# Side-chain substitutions in a nanobody against an ACB domain

The target is an acyl-CoA-binding (ACB) domain-containing protein from Opisthokonta, and the sequence used may be a single domain of it. The site lies on helices and combines aliphatic and aromatic side chains with several lysines and an aspartate.

Target sequence: MSKADFDQAAADVKNLSKKPSDDELLKLYGLFKQATVGENNTSKPGMLDLKGKAKWEAWNKNKGTSQGDAQQQYINFVRQLQS

Starting nanobody (VHH) sequence: QVQLVETGGGLVQPGGSLRLSCTASGFNLGIYDMRWVRQAPGKGLEWLSGIEANDGSTTYADSVKGRFTISRDNAKNTLYLQMNSLQPDDTAVYFCAALAPVLALMGTDLSELDYWGQGTQVTVSS

This is the structural model for those sequences.
Amino acid sequence: MSKADFDQAAADVKNLSKKPSDDELLKLYGLFKQATVGENNTSKPGMLDLKGKAKWEAWNKNKGTSQGDAQQQYINFVRQLQS
Amino acid sequence: QVQLVETGGGLVQPGGSLRLSCTASGFNLGIYDMRWVRQAPGKGLEWLSGIEANDGSTTYADSVKGRFTISRDNAKNTLYLQMNSLQPDDTAVYFCAALAPVLALMGTDLSELDYWGQGTQVTVSS
């Protein structure tokens, strides 16, 4: 696995033939943040910030996953969505 | 540690030009969608321009189209905003910001941008 493959998958997400569902988009977001930043150490957003809460939880689900493994999972999921 | 740092602001006369720079550290600027946003005194955030990670396509708000140019240099991990024909109404703090590309597919509110710089002041006054 290479960083170049991850960079390409990150670019390809906008060229998917079918629009992913909201759940699929949040999964991609969480993996992207884990892959690029690492573990979520931020405070959970307030209840009225529903989009921020969903994004935070999607990222937070990846605690314990290395950045390299998150890159690979992102690549695999984009390829799955392309098929 | 993820960081965006804007530079290049300052005082300029009406009709003048400035080029703002925004350098990213801790992530590859080229894989994020990048935005320039400003906040004039006493006003809310105004989106100005964007450049897309996937194909480098650029967009501009009508208020700056033809005067401002967004660009990037991925080798330097730096985003630029060339501002020409500046007028007093362009006085503001200018921010660069980054957005995960997948969030563009969900629709984007300016408050949802993932990373923001500290801002750089641009003042247009004679």

All structures and binding effects here are computed rather than measured, and they may be mistaken. Numbering is sequential along each chain and follows no antibody scheme.

In the starting model, the binder's CDR1 meets target Asp7, Lys14, Phe32 and Thr36. Its CDR3 covers a hydrophobic patch formed by target Leu25, Leu26, Leu28, Tyr29 and Phe32, and reaches target Lys51 and Lys55. Every substitution is in the binder, and each step is made on and compared with the parent sequence, meaning the best design up to that point.

## 1. Tyr32→His

The substitution is Tyr32→His, and the binder's predicted hold on the target is looser. In the parent sequence, this CDR1 tyrosine rests against target Phe32 and hydrogen-bonds to target Thr36. The variant cannot be placed reliably, but a smaller, more polar ring may be a poorer partner for the target phenylalanine. Tyrosine stays.

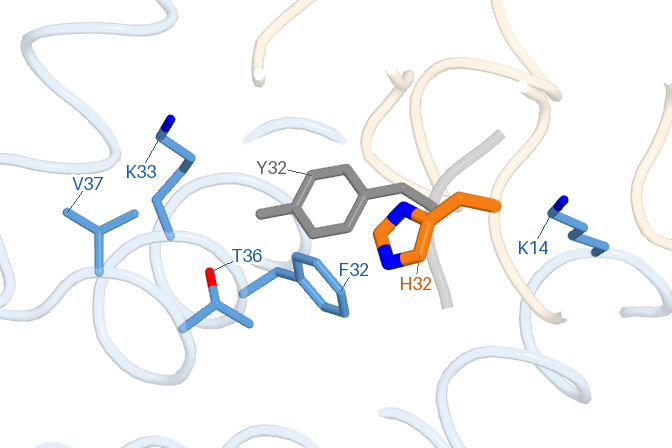
Tyr32→His near target Phe32, Lys33 and Thr36, with the old side chain in gray, the new one in orange and target residues in blue. Here and below, any dashes link polar atoms that lie close in one sampled model; a bond that most other predictions lack is treated as absent in the text.

## 2. Ile31→Val, Pro101→Tyr and Leu105→Ile

According to the prediction, the variant with Ile31→Val, Pro101→Tyr and Leu105→Ile binds worse than the parent sequence. Before the change, binder Ile31 in CDR1 touches target Asp7 and Phe32. In CDR3, Pro101 meets target Lys14 and Phe32, and Leu105 meets target Leu25. The variant's pose is uncertain, and no single substitution can be blamed. None is kept.

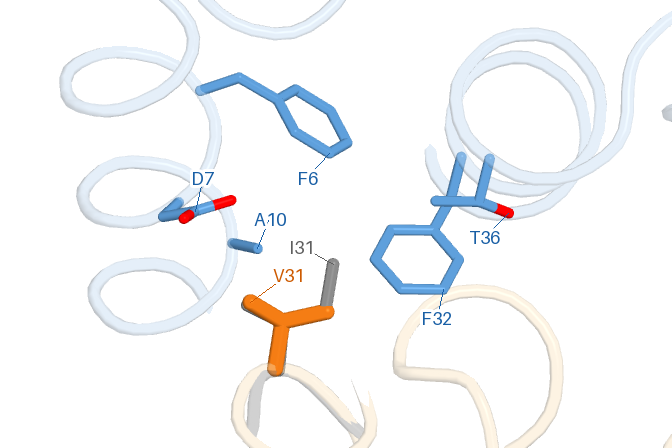
Ile31→Val, with the variant laid onto the earlier design's pose, near target Asp7, Ala10 and Phe32.

## 3. Pro101→Trp

The computed effect of Pro101→Trp on binding is strongly detrimental. The compact CDR3 proline lies against target Lys14 and Phe32, whereas the tryptophan variant yields no dependable complex. The indole may be too large for this space, and losing proline may also relax a useful bend in the loop. Proline is retained.

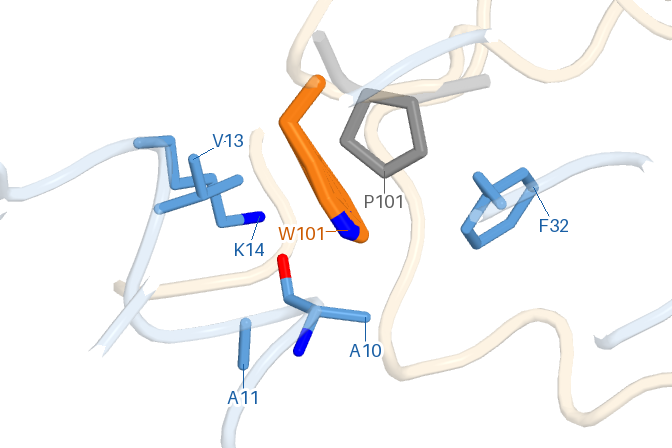
Pro101→Trp among target Ala10, Val13, Lys14 and Phe32.

## 4. Tyr32→Val, Val102→Ile and Tyr115→Thr

The binder with Tyr32→Val, Val102→Ile and Tyr115→Thr is predicted to underperform the parent sequence. Originally, binder Tyr32 engages target Phe32 and Thr36, binder Val102 sits among target Leu25, Leu28 and Tyr29, and binder Tyr115 leans on target Lys33. The new contacts cannot be assigned with confidence. Lost aromatic surface or crowding by isoleucine could contribute, and the set is dropped.

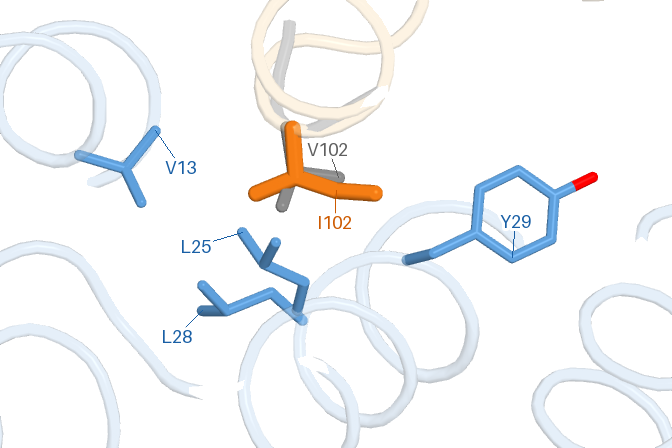
Val102→Ile beside target Val13, Leu25, Leu28 and Tyr29.

## 5. Tyr32→Phe, Ala100→Ser and Leu103→Ser

Together, Tyr32→Phe, Ala100→Ser and Leu103→Ser are a predicted improvement in binding. Binder Phe32 still meets target Phe32 but lacks the hydroxyl that bonded to target Thr36. In CDR3, Ser100 keeps target Phe32 and releases target Tyr29. Binder Ser103 only grazes that tyrosine, where leucine lay against both it and target Lys55.

Neighboring contacts also shift. Binder Pro101, Val102 and Met106 gain target Ala10, Phe32 and Tyr29, respectively. Binder Val2 leaves target Val37, binder Ile31 leaves target Phe32, and binder Glu52 loses its salt bridge to target Lys14. CDR3 may be settling more comfortably, although this step cannot apportion the credit. All three substitutions enter the parent sequence.

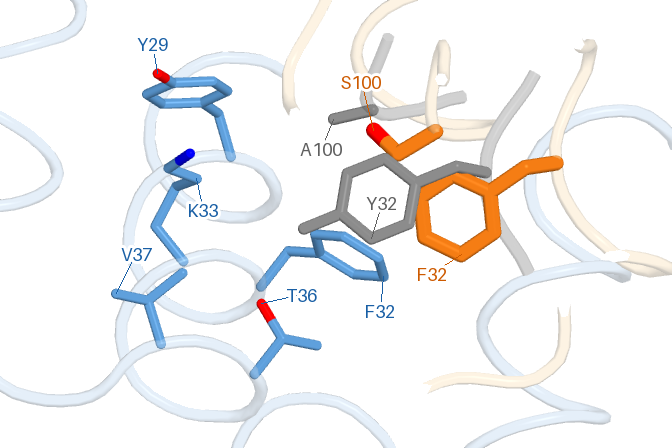
Tyr32→Phe and Ala100→Ser near target Tyr29, Phe32 and Thr36.

## 6. Glu112→Gln

With Glu112→Gln, the modelled hold on the target is neither appreciably tighter nor looser. The CDR3 glutamate now forms salt bridges with target Lys51 and Lys55, while neutral glutamine offers a hydrogen bond to the latter. A lower cost of shedding water may offset the lost charge pairing. The parent sequence keeps glutamate.

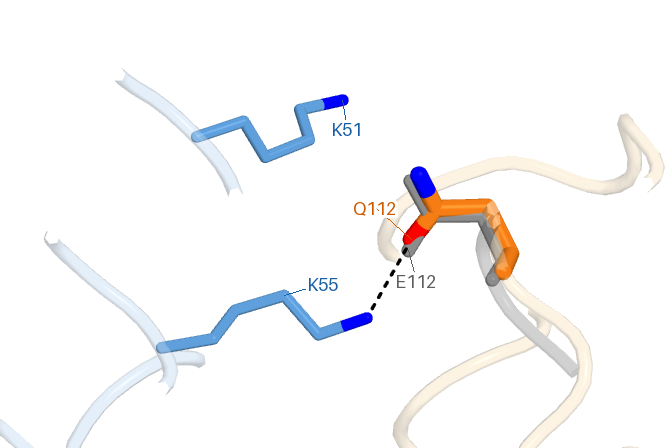
Glu112→Gln with target Lys51 and Lys55.

## 7. Ile31→Ser

The Ile31→Ser variant is predicted to bind far worse than the parent sequence. Isoleucine in CDR1 lies against target Asp7, which serine scarcely reaches. Although that neighbor is charged, the position appears to need nonpolar bulk more than a short hydrogen-bonding group. Isoleucine stays.

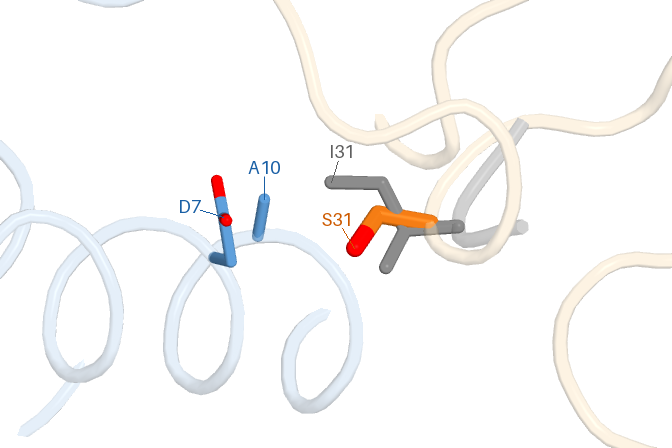
Ile31→Ser beside target Asp7 and Ala10.

## 8. Glu112→Asp

The expected effect of Glu112→Asp on binding is favorable. Both acids form salt bridges with target Lys51 and Lys55, so the contacts alone do not explain the gain. Aspartate is one methylene shorter and may make the same pairing with less flexibility to give up. It is carried forward.

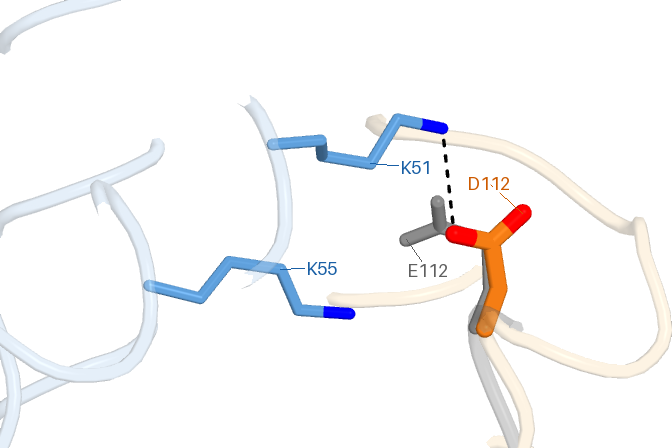
Glu112→Asp with target Lys51 and Lys55.

## 9. Ile31→Val, Pro101→Ile and Val102→Leu

In the prediction, the binder with Ile31→Val, Pro101→Ile and Val102→Leu falls far short of the parent sequence. There, binder Ile31 touches target Asp7, binder Pro101 touches target Ala10 and Lys14, and binder Val102 fits against target Leu28, Tyr29 and Phe32. No trustworthy pose emerges for the variant, which is set aside. All three replacements are hydrophobic, suggesting that shape or loop geometry matters at one or more of these positions.

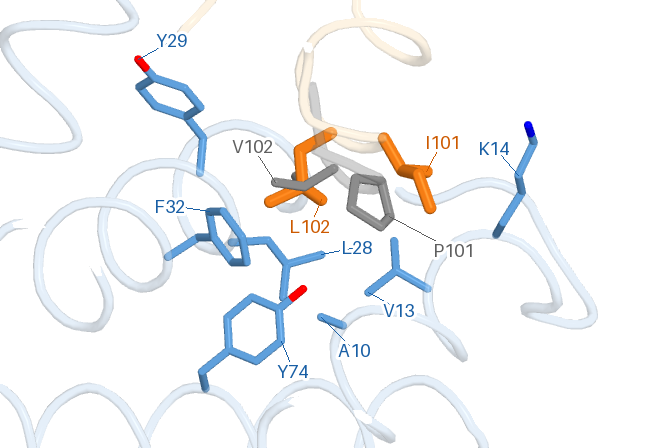
Val102→Leu and Pro101→Ile among target Ala10, Lys14, Leu28, Tyr29 and Phe32.

## 10. Phe32→Tyr

Phe32→Tyr is a predicted draw with the parent sequence. Either CDR1 ring rests on target Phe32, and the restored hydroxyl does not recover the earlier hydrogen bond to target Thr36. Binder Ile31 picks up target Ala11 without evident net benefit. The hydroxyl seems dispensable in this background, and phenylalanine remains.

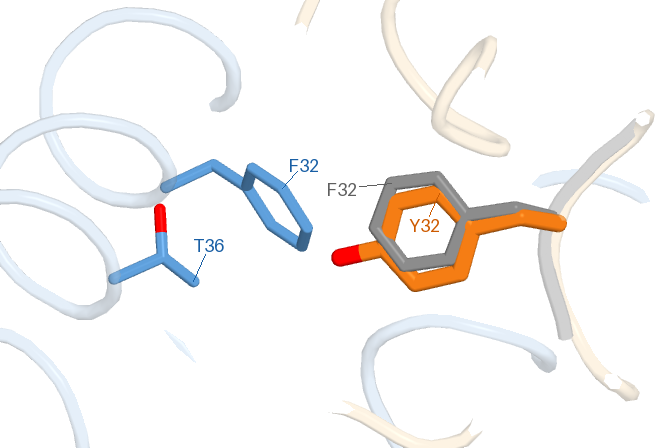
Binder Phe32→Tyr next to target Phe32 and Thr36.

## 11. Pro101→Trp

The substitution is Pro101→Trp, now on the updated parent sequence, and the predicted hold is much looser. Proline here lies against target Ala10 and Lys14, and the tryptophan variant again lacks a reliable placement. The agreement with step 3 suggests that the intervening substitutions have done nothing to accommodate so large a ring. Proline stays.

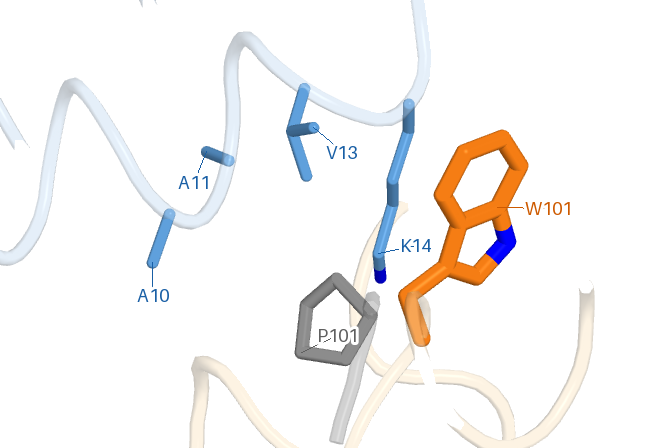
Pro101→Trp near target Ala10, Ala11, Val13 and Lys14.

## 12. Ser100→Ala

According to the prediction, the Ser100→Ala variant binds better than the parent sequence. Both CDR3 residues touch target Phe32, and binder Ile31 additionally reaches target Ala11. A methyl group plausibly suits the aromatic surface better than a hydroxyl that must give up water. The starting alanine therefore returns to the parent sequence, and step 5 may have succeeded despite its serine at this position.

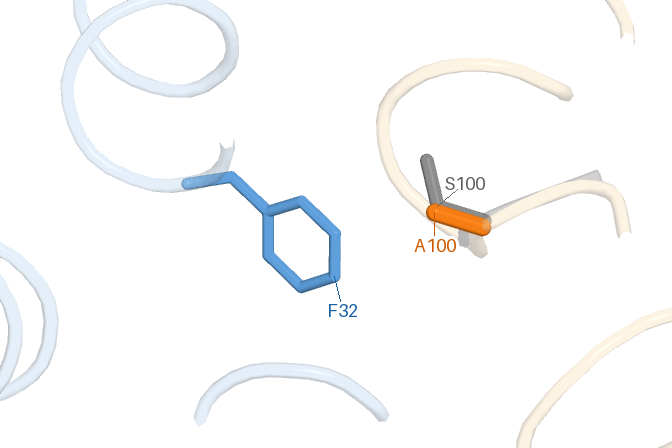
Ser100→Ala beside target Phe32.

## 13. Gly107→Arg

The modelled effect of Gly107→Arg on binding is strongly detrimental. Either CDR3 residue makes only glancing contact with target Lys51, leaving the loss unexplained by contacts. Arginine may be repelled by the nearby target lysines, or the loop may need a backbone conformation that glycine adopts more easily. Glycine is retained.

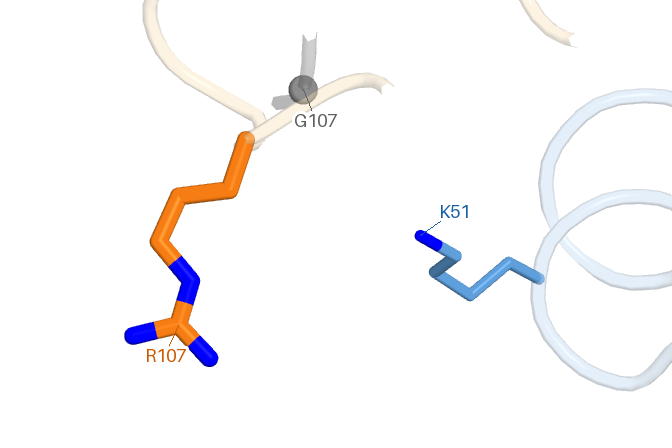
Gly107→Arg near target Lys51.

## 14. Tyr115→Asn

The binder with Tyr115→Asn is expected to bind less well than the parent sequence. This tyrosine, at the end of CDR3, now hydrogen-bonds to target Thr36. Asparagine loses the bond and merely brushes target Lys33 and Val37, probably because its polar group has too short a reach. The substitution is not kept.

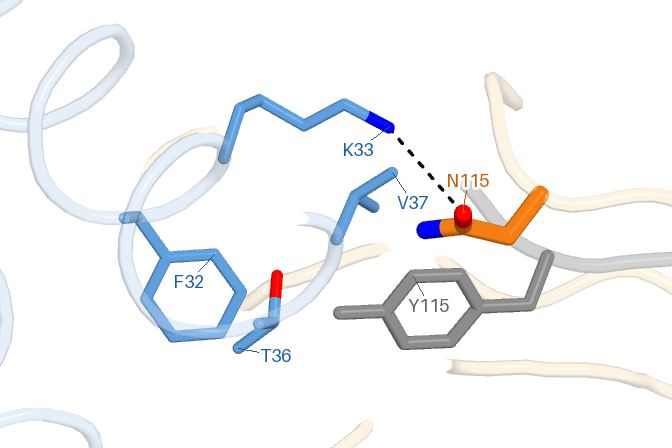
Tyr115→Asn near target Lys33, Thr36 and Val37.

## 15. Tyr115→Ile

Tyr115→Ile is a predicted impairment of binding. The isoleucine side chain cannot replace the hydrogen bond to target Thr36, and it finds no lasting contact with the target. Taken with step 14, this suggests that tyrosine's combination of length and a polar tip is useful. Tyrosine remains.

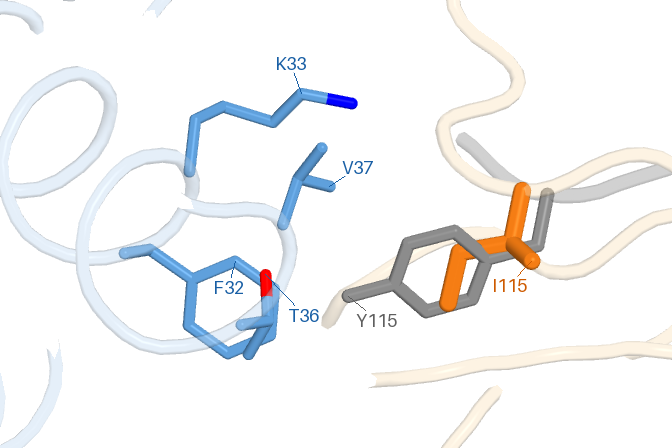
Tyr115→Ile with target Phe32, Lys33, Thr36 and Val37.

## 16. Gly26→Pro

With Gly26→Pro, the computed hold on the target is looser. This CDR1 position hardly meets target Lys3 in either form, but contacts change elsewhere. Binder Val2 gains a backbone-to-backbone hydrogen bond with target Thr36, and binder Phe27 reaches target Phe6 and Thr36. Meanwhile, binder Ile31, Val102 and Leu105 lose target Ala11, Phe32 and Val13, respectively. Proline may reshape CDR1 and tilt the binder away from more valuable packing. Glycine stays.

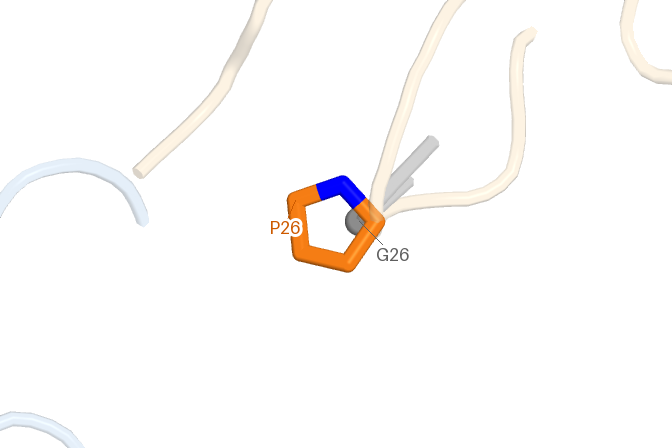
Gly26→Pro, with no target residue close enough to be drawn.

## 17. Pro101→Tyr, Leu105→Met and Met106→Pro

The variant with Pro101→Tyr, Leu105→Met and Met106→Pro is predicted to bind far worse than the parent sequence. In the unaltered CDR3, Pro101 meets target Ala10 and Lys14, and Leu105 meets target Val13 and Leu25. Binder Met106 spans target Leu25, Leu26, Tyr29 and Lys55, with a backbone hydrogen bond to target Lys51.

The variant's binding mode is unresolved. Removing one proline and adding another could distort the loop, but the individual effects cannot be separated. None is carried forward.

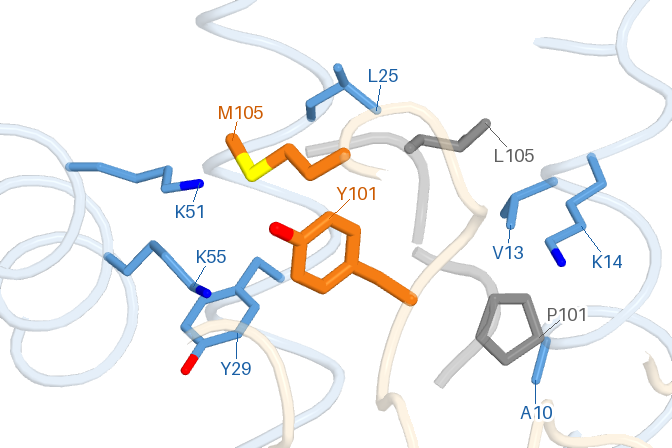
Pro101→Tyr and Leu105→Met, with the variant laid onto the earlier design's pose, near target Ala10, Val13, Lys14 and Leu25.

## 18. Ile31→Leu

The predicted effect of Ile31→Leu on binding is unfavorable. Both isomers touch target Asp7 and Ala11, so their contacts do not distinguish them. Isoleucine's branch close to the backbone may fit the surface or support CDR1 better, and it is retained.

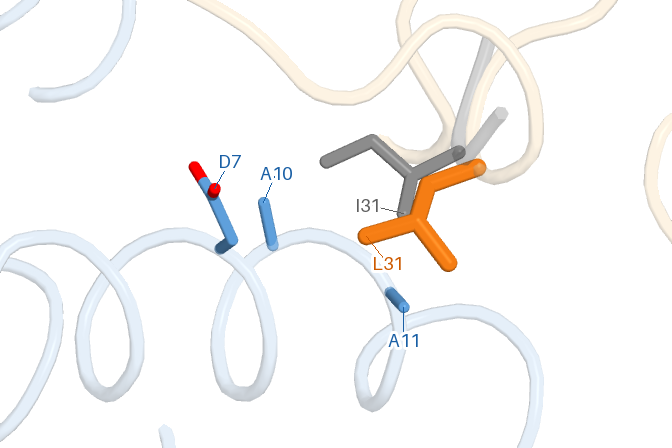
Ile31→Leu beside target Asp7, Ala10 and Ala11.

## 19. Phe32→Ile

The binder with Phe32→Ile is predicted to underperform the parent sequence by a wide margin. Isoleucine still touches target Phe32, but its surroundings rearrange. Binder Val2 gains a backbone-to-backbone hydrogen bond with target Thr36, binder Ala100 gains target Tyr29, and binder Pro101 trades target Lys14 for target Phe32. Binder Ile31 loses target Ala11, and binder Val102 loses target Phe32. A flat six-membered ring may seat both loops in a way that a branched chain cannot. Phenylalanine stays.

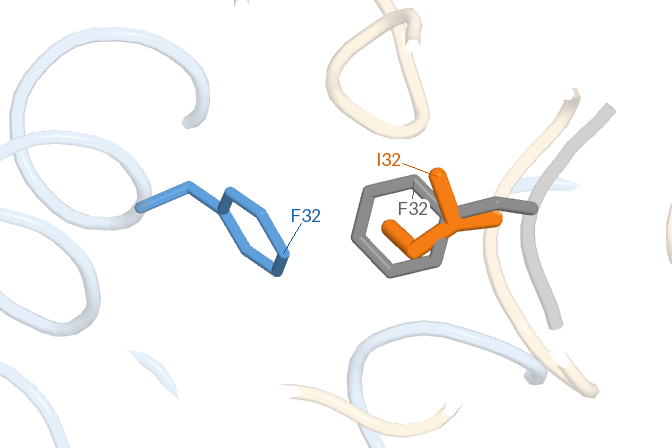
Binder Phe32→Ile against target Phe32.

## The best design and what the target favors

The best design is the parent sequence established in step 12, which is predicted to bind far better than the start. It differs from the start by Tyr32→Phe, Leu103→Ser and Glu112→Asp.

Final sequence: QVQLVETGGGLVQPGGSLRLSCTASGFNLGIFDMRWVRQAPGKGLEWLSGIEANDGSTTYADSVKGRFTISRDNAKNTLYLQMNSLQPDDTAVYFCAALAPVSALMGTDLSDLDYWGQGTQVTVSS

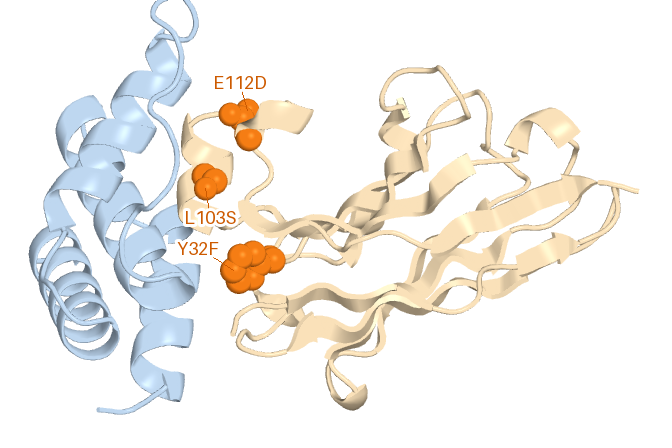
The whole final complex, with the target in pale blue, the binder in pale orange and the side chains that differ from the start as orange spheres.

Of these differences, only Glu112→Asp shows a predicted benefit on its own. Reversing Tyr32→Phe changes little and reversing Ala100→Ser helps, which points to Leu103→Ser as the source of the gain in step 5. That remains an inference, because it is never tested alone.

The predictions favor a closely fitted, nonpolar CDR3 surface. Compact binder Ala100, Pro101 and Val102 cover target Ala10, Lys14, Leu28, Tyr29 and Phe32. Binder Leu105 and Met106 extend that cover around target Leu25, although they and binder Val102 are varied only in combinations. In CDR1, the preferred residues are isoleucine at position 31 and either phenylalanine or tyrosine at position 32, facing target Phe32.

Around this core, the favored design pairs binder Asp112 with target Lys51 and Lys55, and binder Tyr115 with target Thr36. It also keeps a salt bridge from binder Asp33 to target Lys14, which no step probes.

The predictions argue against replacing binder Pro101 with a bulky residue, exchanging binder Ile31 for serine or even leucine, and putting histidine or isoleucine at binder position 32. They likewise disfavor shortening binder Tyr115, stiffening binder Gly26 to proline, and placing arginine at binder position 107 near the target's lysines.